Binder edits against the DUF6699 domain-containing protein from Suillus

The target is the Suillus DUF6699 domain-containing protein, or possibly one domain of it.

Target sequence: MTYVRYDIRKPAREGIMLTTWQQVYHIPAFVAPTYEILIISKAFPWSMVIRAPAGSVVTCGAIFEGLHEMLHKHIEDSEWAIVALDKTRREAIEKAAKARQEKDKDKRLKRIDWLGDTPMFKGLEKDEEFEKKRHLPGSDTVAETWVVRFGKP

Starting minibinder sequence: MNNKAYVFGAFDYPPTDEQVKELVEVLEVVKSKVKTERSKKEIDLLIKGLKAGYEIAPILYSMFGFKVFNPEFAEYFPEIAKGFVEVGKK

Modelled complex:
């Protein structure tokens, strides 16, 4: 994972060097055969399930494309209201949105704006303590959970 | 990376007993409106977490998760969020 530079502001085949993308997009993302994962992060509140098609495993390409798709959805008004009292967080998100909007012309906030100035994919890891904090006591069993990290360019 | 949980309004720390009471009231109202057992169970998990003294961040993360995977919860998410924000402003 650390060998792949990916600026998640761009679609995977544009944000990853083409030769790297061609080598990795079809490769299984995990050593053990894995068919479904849940991705969470300390960088944003949303979670994402990636399911492989029947007869296939979760690939690196599926992870990168799924992350990009999820993060490029708009932030709903009720989600935005939640951060309204946190001035520092709100300002960071709005700054990132302004910079993005000059390029894609979409005046609405997108989930990617939540990353502020840290749009670089920094890998998937297991973090059992964070996973436990993300699931309340008595919750049903969830899919194998991985934590995605992001950082500066 | 910062190891703090996400901040949610004025709830950086465990909510006060009065805040818990008010948040539970918001959730009980929504629980009375939802139709499915899945949604009732998910709301009960949030109530139990609040009463157990969890910080607000795990509660919010669970709400975002339920919103993603449960359409009925997603329908009521704006009402829940409004109530939570109003309690946090006090």
């Amino acid at each position: 994972m650390t060998y792949v530079r990916y600026d998640i502001r761009k679609p995977a085949r544009e944000g990853i060097m083409l030769t790297t993308w061609q080598q990795v997009y079809h490769i299984p993302a995990f050593v053990a055969p894995t068919y479904e994962i849940l991705i969470i992060s300390k960088a944003f509140p949303w979670s994402m399930v990636i399911r492989a098609p029947a007869g296939s495993v979760v690939t690196c390409g599926a992870i990168f494309e799924g992350l990009h798709e999820m993060l490029h959805k708009h932030i709903e008004d009720s989600e935005w209201a939640i951060v309204a009292l946190d001035k520092t967080r709100r300002e960071a998100i709005e700054k990132a949105a302004k910079a993005r909007q000059e390029k894609d012309k979409d005046k609405r906030l997108k989930r990617i704006d939540w990353l502020g100035d840290t749009p670089m994919f920094k890998g998937l890891e297991k973090d059992e303590e964070f996973e436990k904090k993300r699931h309340l006591p008595g919750s049903d069993t969830v899919a194998e959970t991985w934590v995605v990290r992001f950082g500066k360019p | 990376m910062n190891n703090k949980a996400y901040v949610f309004g004025a709830f950086d720390y465990p909510p006060t007993d009065e805040q818990v009471k008010e948040l539970v009231e918001v959730l009980e109202v929504v629980k009375s409106k939802v139709k499915t057992e899945r949604s009732k169970k998910e709301i009960d998990l949030l109530i139990k977490g609040l009463k157990a003294g969890y910080e607000i961040a795990p509660i919010l993360y669970s709400m975002f998760g339920f919103k993603v995977f449960n359409p009925e919860f997603a329908e009521y998410f704006p009402e829940i969020a409004k109530g939570f924000v109003e309690v946090g402003k006090k």

All structures and effects on binding described here are computed predictions, not laboratory measurements.

1. What does D17E/S62P do to the starting binder? Prediction: the design ranks lower. Binder D17, in helix 1, has no steady partner, while S62, in helix 3, lies against target L136. The edited binder cannot be placed with confidence. Proline may disrupt helix 3, but neither edit is tested alone.

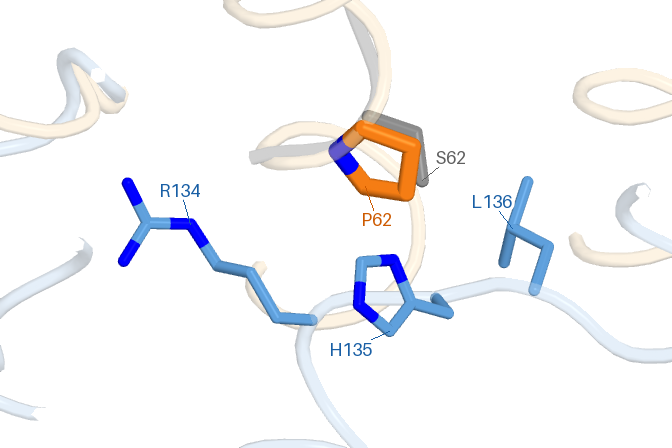
S62P overlaid on the earlier pose near target R134, H135 and L136, with the old side chain gray, the new one orange and target residues blue. Each close-up shows one of several predicted models, with close polar atoms joined by dashes; only those that persist from model to model count as bonds in the text.

2. How does Y6F, in a binder loop, fare? Prediction: predicted affinity falls. Binder Y6 touches target K42, F44, P45 and R89 and hydrogen-bonds to the F44 backbone. Phenylalanine keeps the ring without the hydroxyl, and no reliable complex emerges, suggesting that this bond helps seat the starting binder.

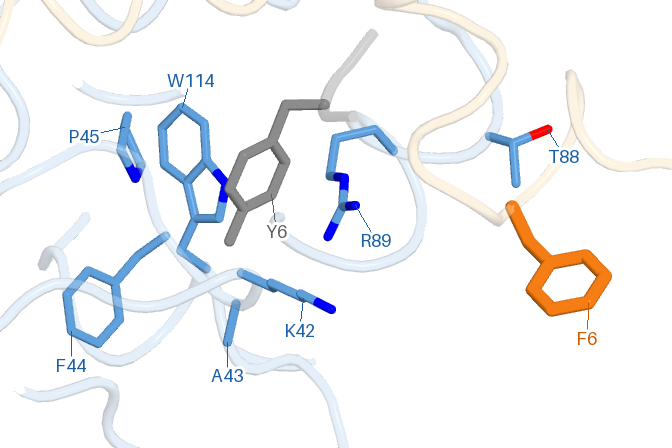
Y6F overlaid on the earlier pose near target K42, F44, P45 and R89.

3. What happens with S62Y? Prediction: the design comes out behind. A large ring replaces the small serine beside target L136, and the binder's placement becomes uncertain. Tyrosine may be too bulky for this spot.

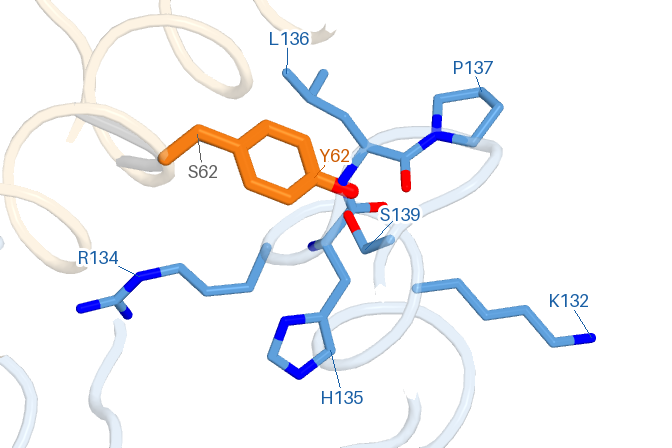
S62Y overlaid on the earlier pose near target R134, L136 and P137.

4. What is the effect of K67N/A81S? Prediction: the pair is predicted to be damaging. Binder K67, in helix 3, forms salt bridges with target E76 and E79, and binder A81, in helix 4, touches target I82. The edited complex is too uncertain to read. Losing the charge, adding polarity beside isoleucine, or both could be responsible.

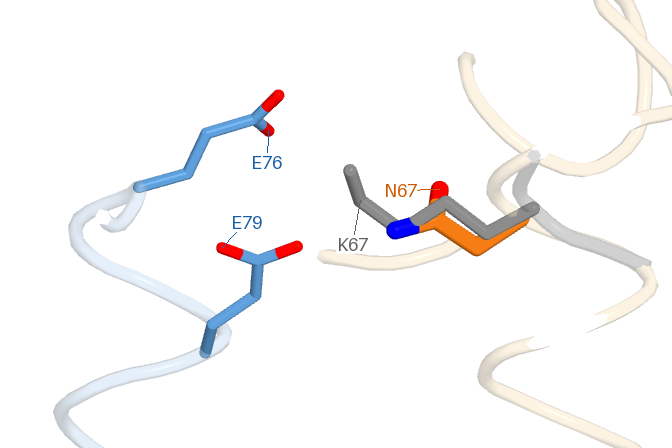
K67N overlaid on the earlier pose near target E76 and E79.

5. How does V68E, in helix 3, compare? Prediction: predicted affinity rises sharply. Valine only grazes target S47, whereas glutamate forms a salt bridge with target R111. That arginine also lies near binder K67, so the acid may ease repulsion between them. Elsewhere, binder Y6, V7 and F11 gain contacts with target K133, F44 and I82, respectively. This design becomes the parent sequence.

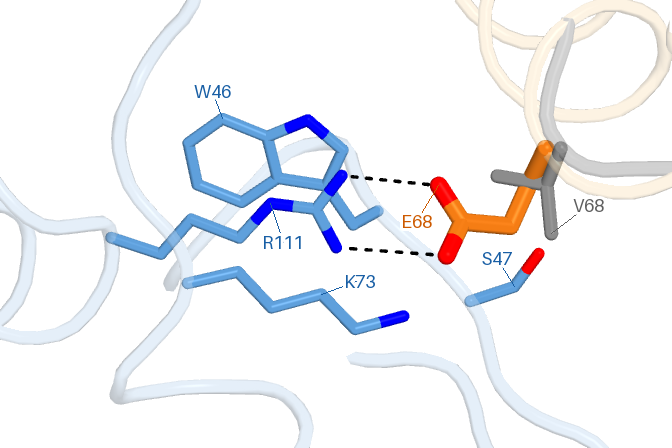
V68E with target W46, S47, K73 and R111.

6. What follows from A10L/L60I? Prediction: the design ranks lower than the parent sequence. Binder loop position 10 still meets target L85, and position 60, in helix 3, still meets target I82. However, binder Y6 loses target K133, and binder V7 loses target F44 and P45. The new shapes may displace the loop, though their separate effects are unknown.

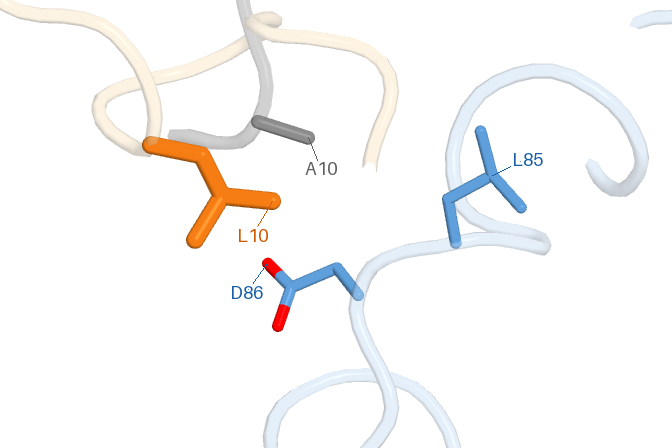
A10L with target L85 and D86.

7. What does F77L do in helix 4? Prediction: predicted affinity falls steeply. Binder F77 rests on target S78, E79 and I82, and with leucine there is no dependable binding arrangement. Leucine is also hydrophobic, so the ring's size and flat shape probably matter.

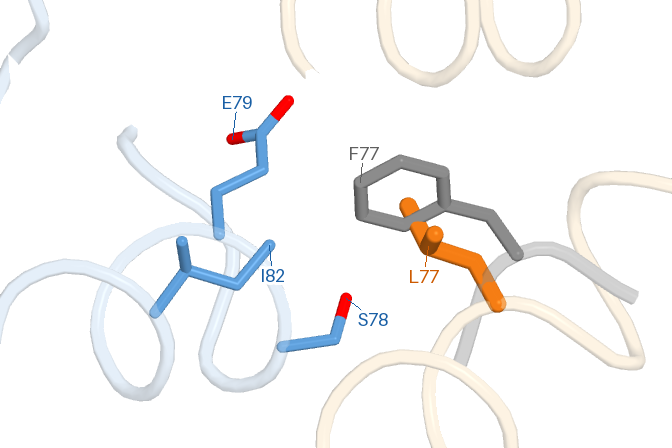
F77L with target S78, E79 and I82.

8. How do the loop edits K4H/Y6W fare? Prediction: they come out behind. Binder K4 brushes target K42 and binder Y6 lies against target K133, but neither replacement holds a steady contact. Binder V7 also loses target F44, and binder F11 loses target I82 and L85. Either edit could be loosening the loop.

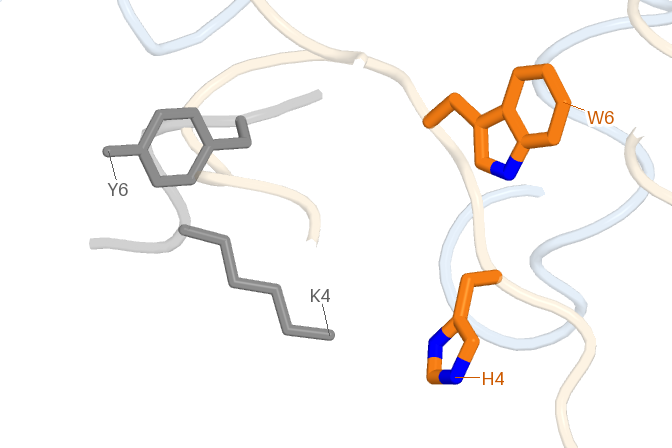
K4H/Y6W, with the old binder overlaid on the new pose and no target residue close enough to draw.

9. Where does A5D/F69R place? Prediction: it ranks higher. At binder loop position 5, aspartate keeps alanine's contact with target K42 and adds a salt bridge to it. In helix 3, arginine exchanges phenylalanine's packing against target L38, S47, M48 and V49 for a hydrogen bond to S47. Binder E68 gains target W46, though it also nears the like-charged target E79. The new polar pairings may outweigh the lost packing, but neither edit can be credited alone. Both enter the parent sequence.

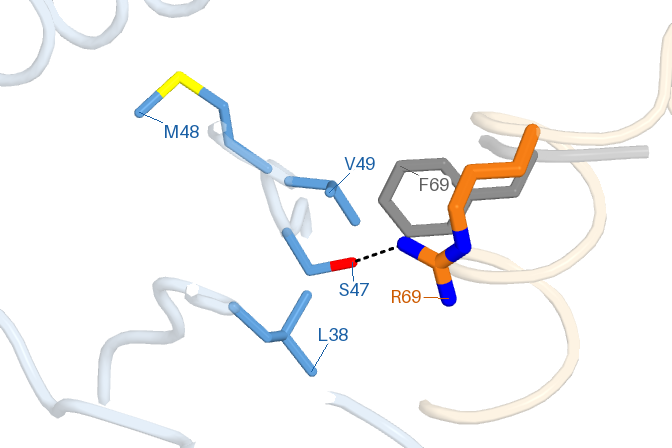
F69R with target L38, S47, M48 and V49.

10. What does R69I change? Prediction: the edit is predicted to be tolerated, with about the same rank. The hydrogen bond to target S47 gives way to a glancing contact with target V49, and binder V7 gains target R89. That bond appears dispensable, although the parent sequence keeps R69.

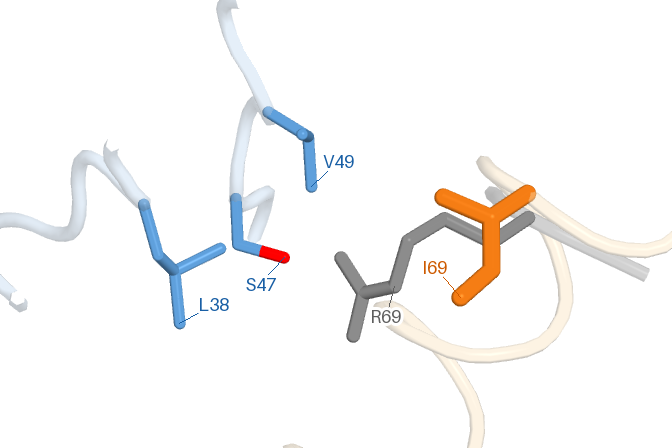
R69I with target L38, S47 and V49.

11. What comes of K41R, in helix 2? Prediction: predicted affinity holds about level. Lysine has no steady partner, while arginine forms a salt bridge with target D140. Binder E68 meanwhile loses its contact with target W46 and its closeness to target E79. An extra salt bridge need not bring a net gain, and the edit is not kept.

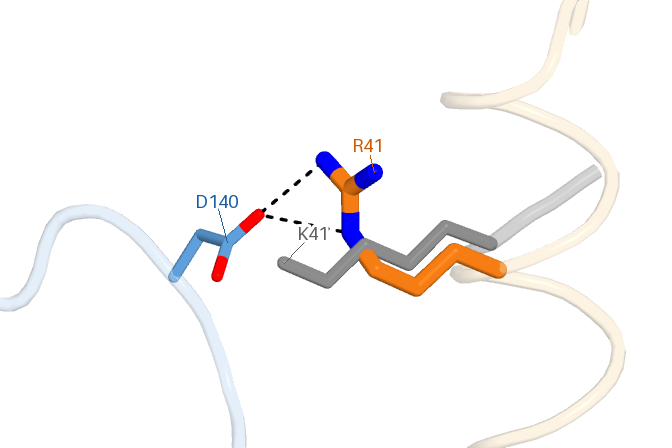
K41R with target D140.

12. How does L45F/F64K compare? Prediction: the design comes out far behind, with no trustworthy placement. In the parent sequence, L45 in helix 2 touches target G138, and binder F64 in helix 3 lies against target P45, W46 and E79. Lysine plausibly suits the proline and tryptophan rings poorly, but crowding at position 45 could also contribute.

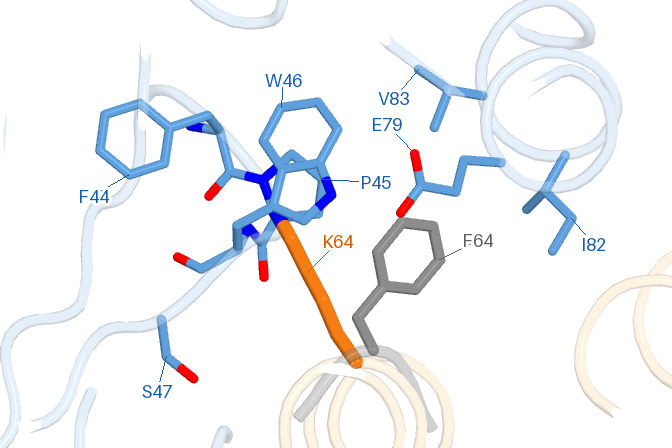
F64K overlaid on the earlier pose near target P45, W46, E79 and I82.

13. What does the loop edit Y54I do? Prediction: it is predicted to be severely damaging. Isoleucine retains tyrosine's partners, target L136 and P137, and adds target K133. Yet the binder shifts, its F8 leaving target P45 and I82 and its F11 leaving target L85. The longer, aromatic side chain may set an orientation that those contacts need.

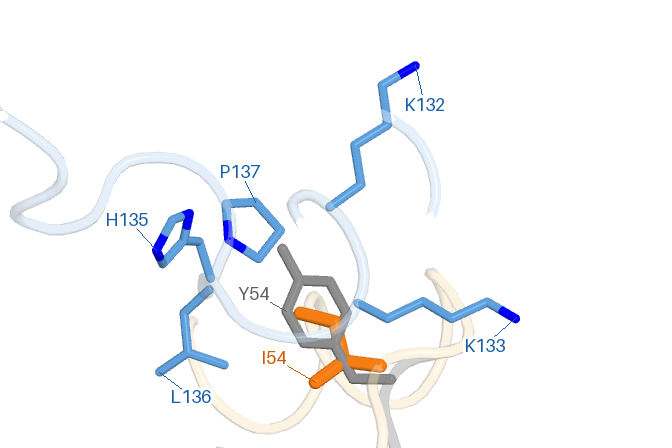
Y54I near target K133, L136 and P137, with the old binder overlaid on the new pose.

14. What happens with P58D, in helix 3? Prediction: the design ranks about even. Proline only skims target K133 and L136. Aspartate settles against K133, to which binder Y6 gains a hydrogen bond. These additions bring no clear predicted benefit, and the parent sequence stays unchanged.

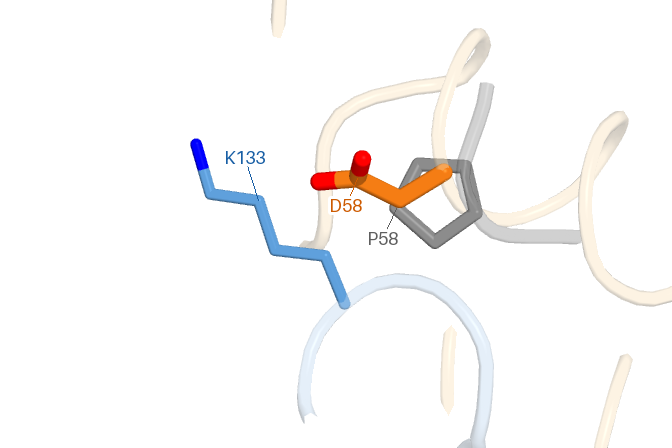
P58D with target K133.

15. How does Y61L, also in helix 3, fare? Prediction: predicted affinity falls a long way. Tyrosine spans target P45, F130 and R134, while leucine misses F130. The binder moves, and its V7, F11 and E68 lose target F44, L85 and W46, respectively. The ring's reach probably steadies the wider interface.

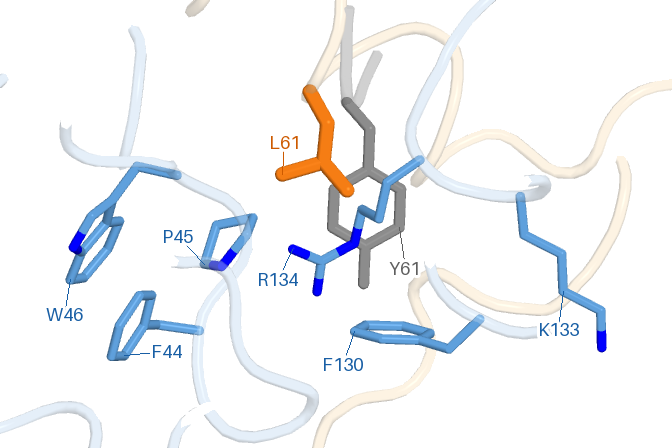
Y61L with target P45, F130 and R134.

16. What is the result of F77V? Prediction: the design ranks lower. Of phenylalanine's contacts with target S78, E79 and I82, valine keeps just a faint touch on S78. Binder R69 gains target V49, apparently without making up the loss. As with leucine, a smaller aliphatic group seems unable to replace the ring.

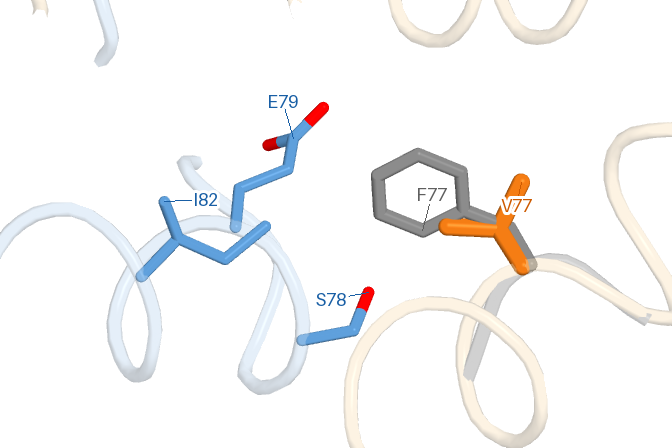
F77V with target S78, E79 and I82.

17. Where does Y6Q place? Prediction: it comes out roughly level and is not carried forward. Tyrosine's packing against target F130 and K133 is replaced by a hydrogen bond from the binder backbone to target R89, and binder R69 gains target V49. Y6 has different partners here than in the starting binder, which may explain the contrast with Y6F.

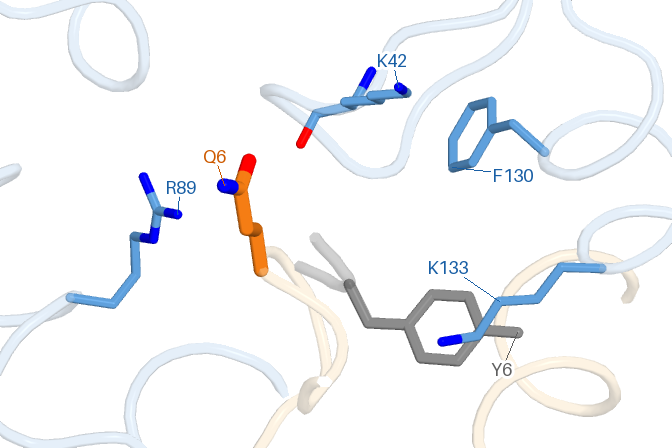
Y6Q with target K42, R89, F130 and K133.

18. What does P58T do? Prediction: the edit is predicted to be advantageous. Where proline makes only slight contact, threonine sits against target K133 and L136 and hydrogen-bonds to the K133 backbone. Its hydroxyl can donate a hydrogen bond, unlike proline or charged aspartate, which may explain the difference. Binder E55 gains a salt bridge to target K133, binder Y61 also meets K133, and binder V7 pairs backbone to backbone with target K42, although binder F8 loses target I82. The edit is kept.

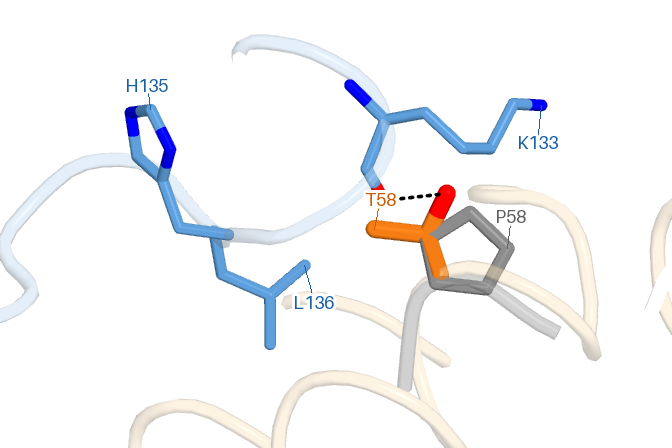
P58T with target K133, H135 and L136.

The best design overall is design 18, which carries A5D/P58T/V68E/F69R and ranks far higher than the start, with a confidently predicted interface.

Final sequence: MNNKDYVFGAFDYPPTDEQVKELVEVLEVVKSKVKTERSKKEIDLLIKGLKAGYEIATILYSMFGFKERNPEFAEYFPEIAKGFVEVGKK

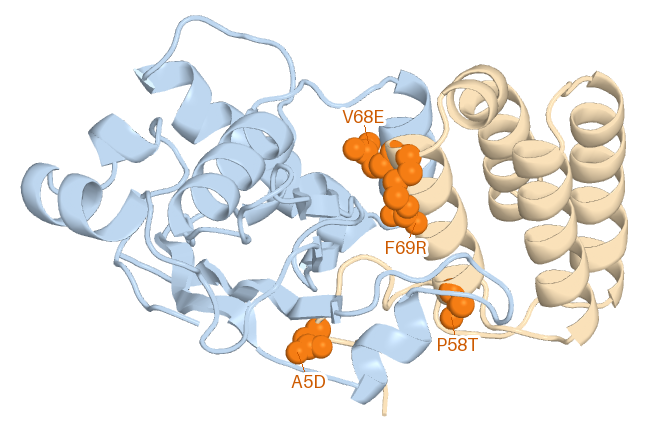
The final complex, with the target pale blue, the binder pale orange and the side chains of A5D/P58T/V68E/F69R as orange spheres.

Against this target, the predictions favor aromatic side chains at the binder's main packing positions: Y54 on target L136 and P137, Y61 on target P45, F130 and R134, and F77 on target S78, E79 and I82. Each aliphatic replacement tried at these positions lowers predicted affinity. Binder F64, on target P45 and W46, probably belongs with them, though it is changed only as part of a pair.

Around these rings, the predictions favor polar groups matched to specific partners. The clearest cases are glutamate at binder position 68, facing target R111, and threonine at binder position 58, bonding to the target K133 backbone. Paired edits give less direct support for an acid at binder position 5, beside target K42, and a lysine at binder position 67, beside target E76 and E79. There is more freedom at binder position 41, which accepts lysine or arginine, and at 69, which accepts arginine or isoleucine. Position 6 appears to depend on its surroundings.

The predictions argue against tyrosine, and possibly proline, in place of the small binder S62. They also disfavor designs that pull the loop holding binder V7, F8 and F11 away from several of its partners, even when the edited residue keeps its own contacts.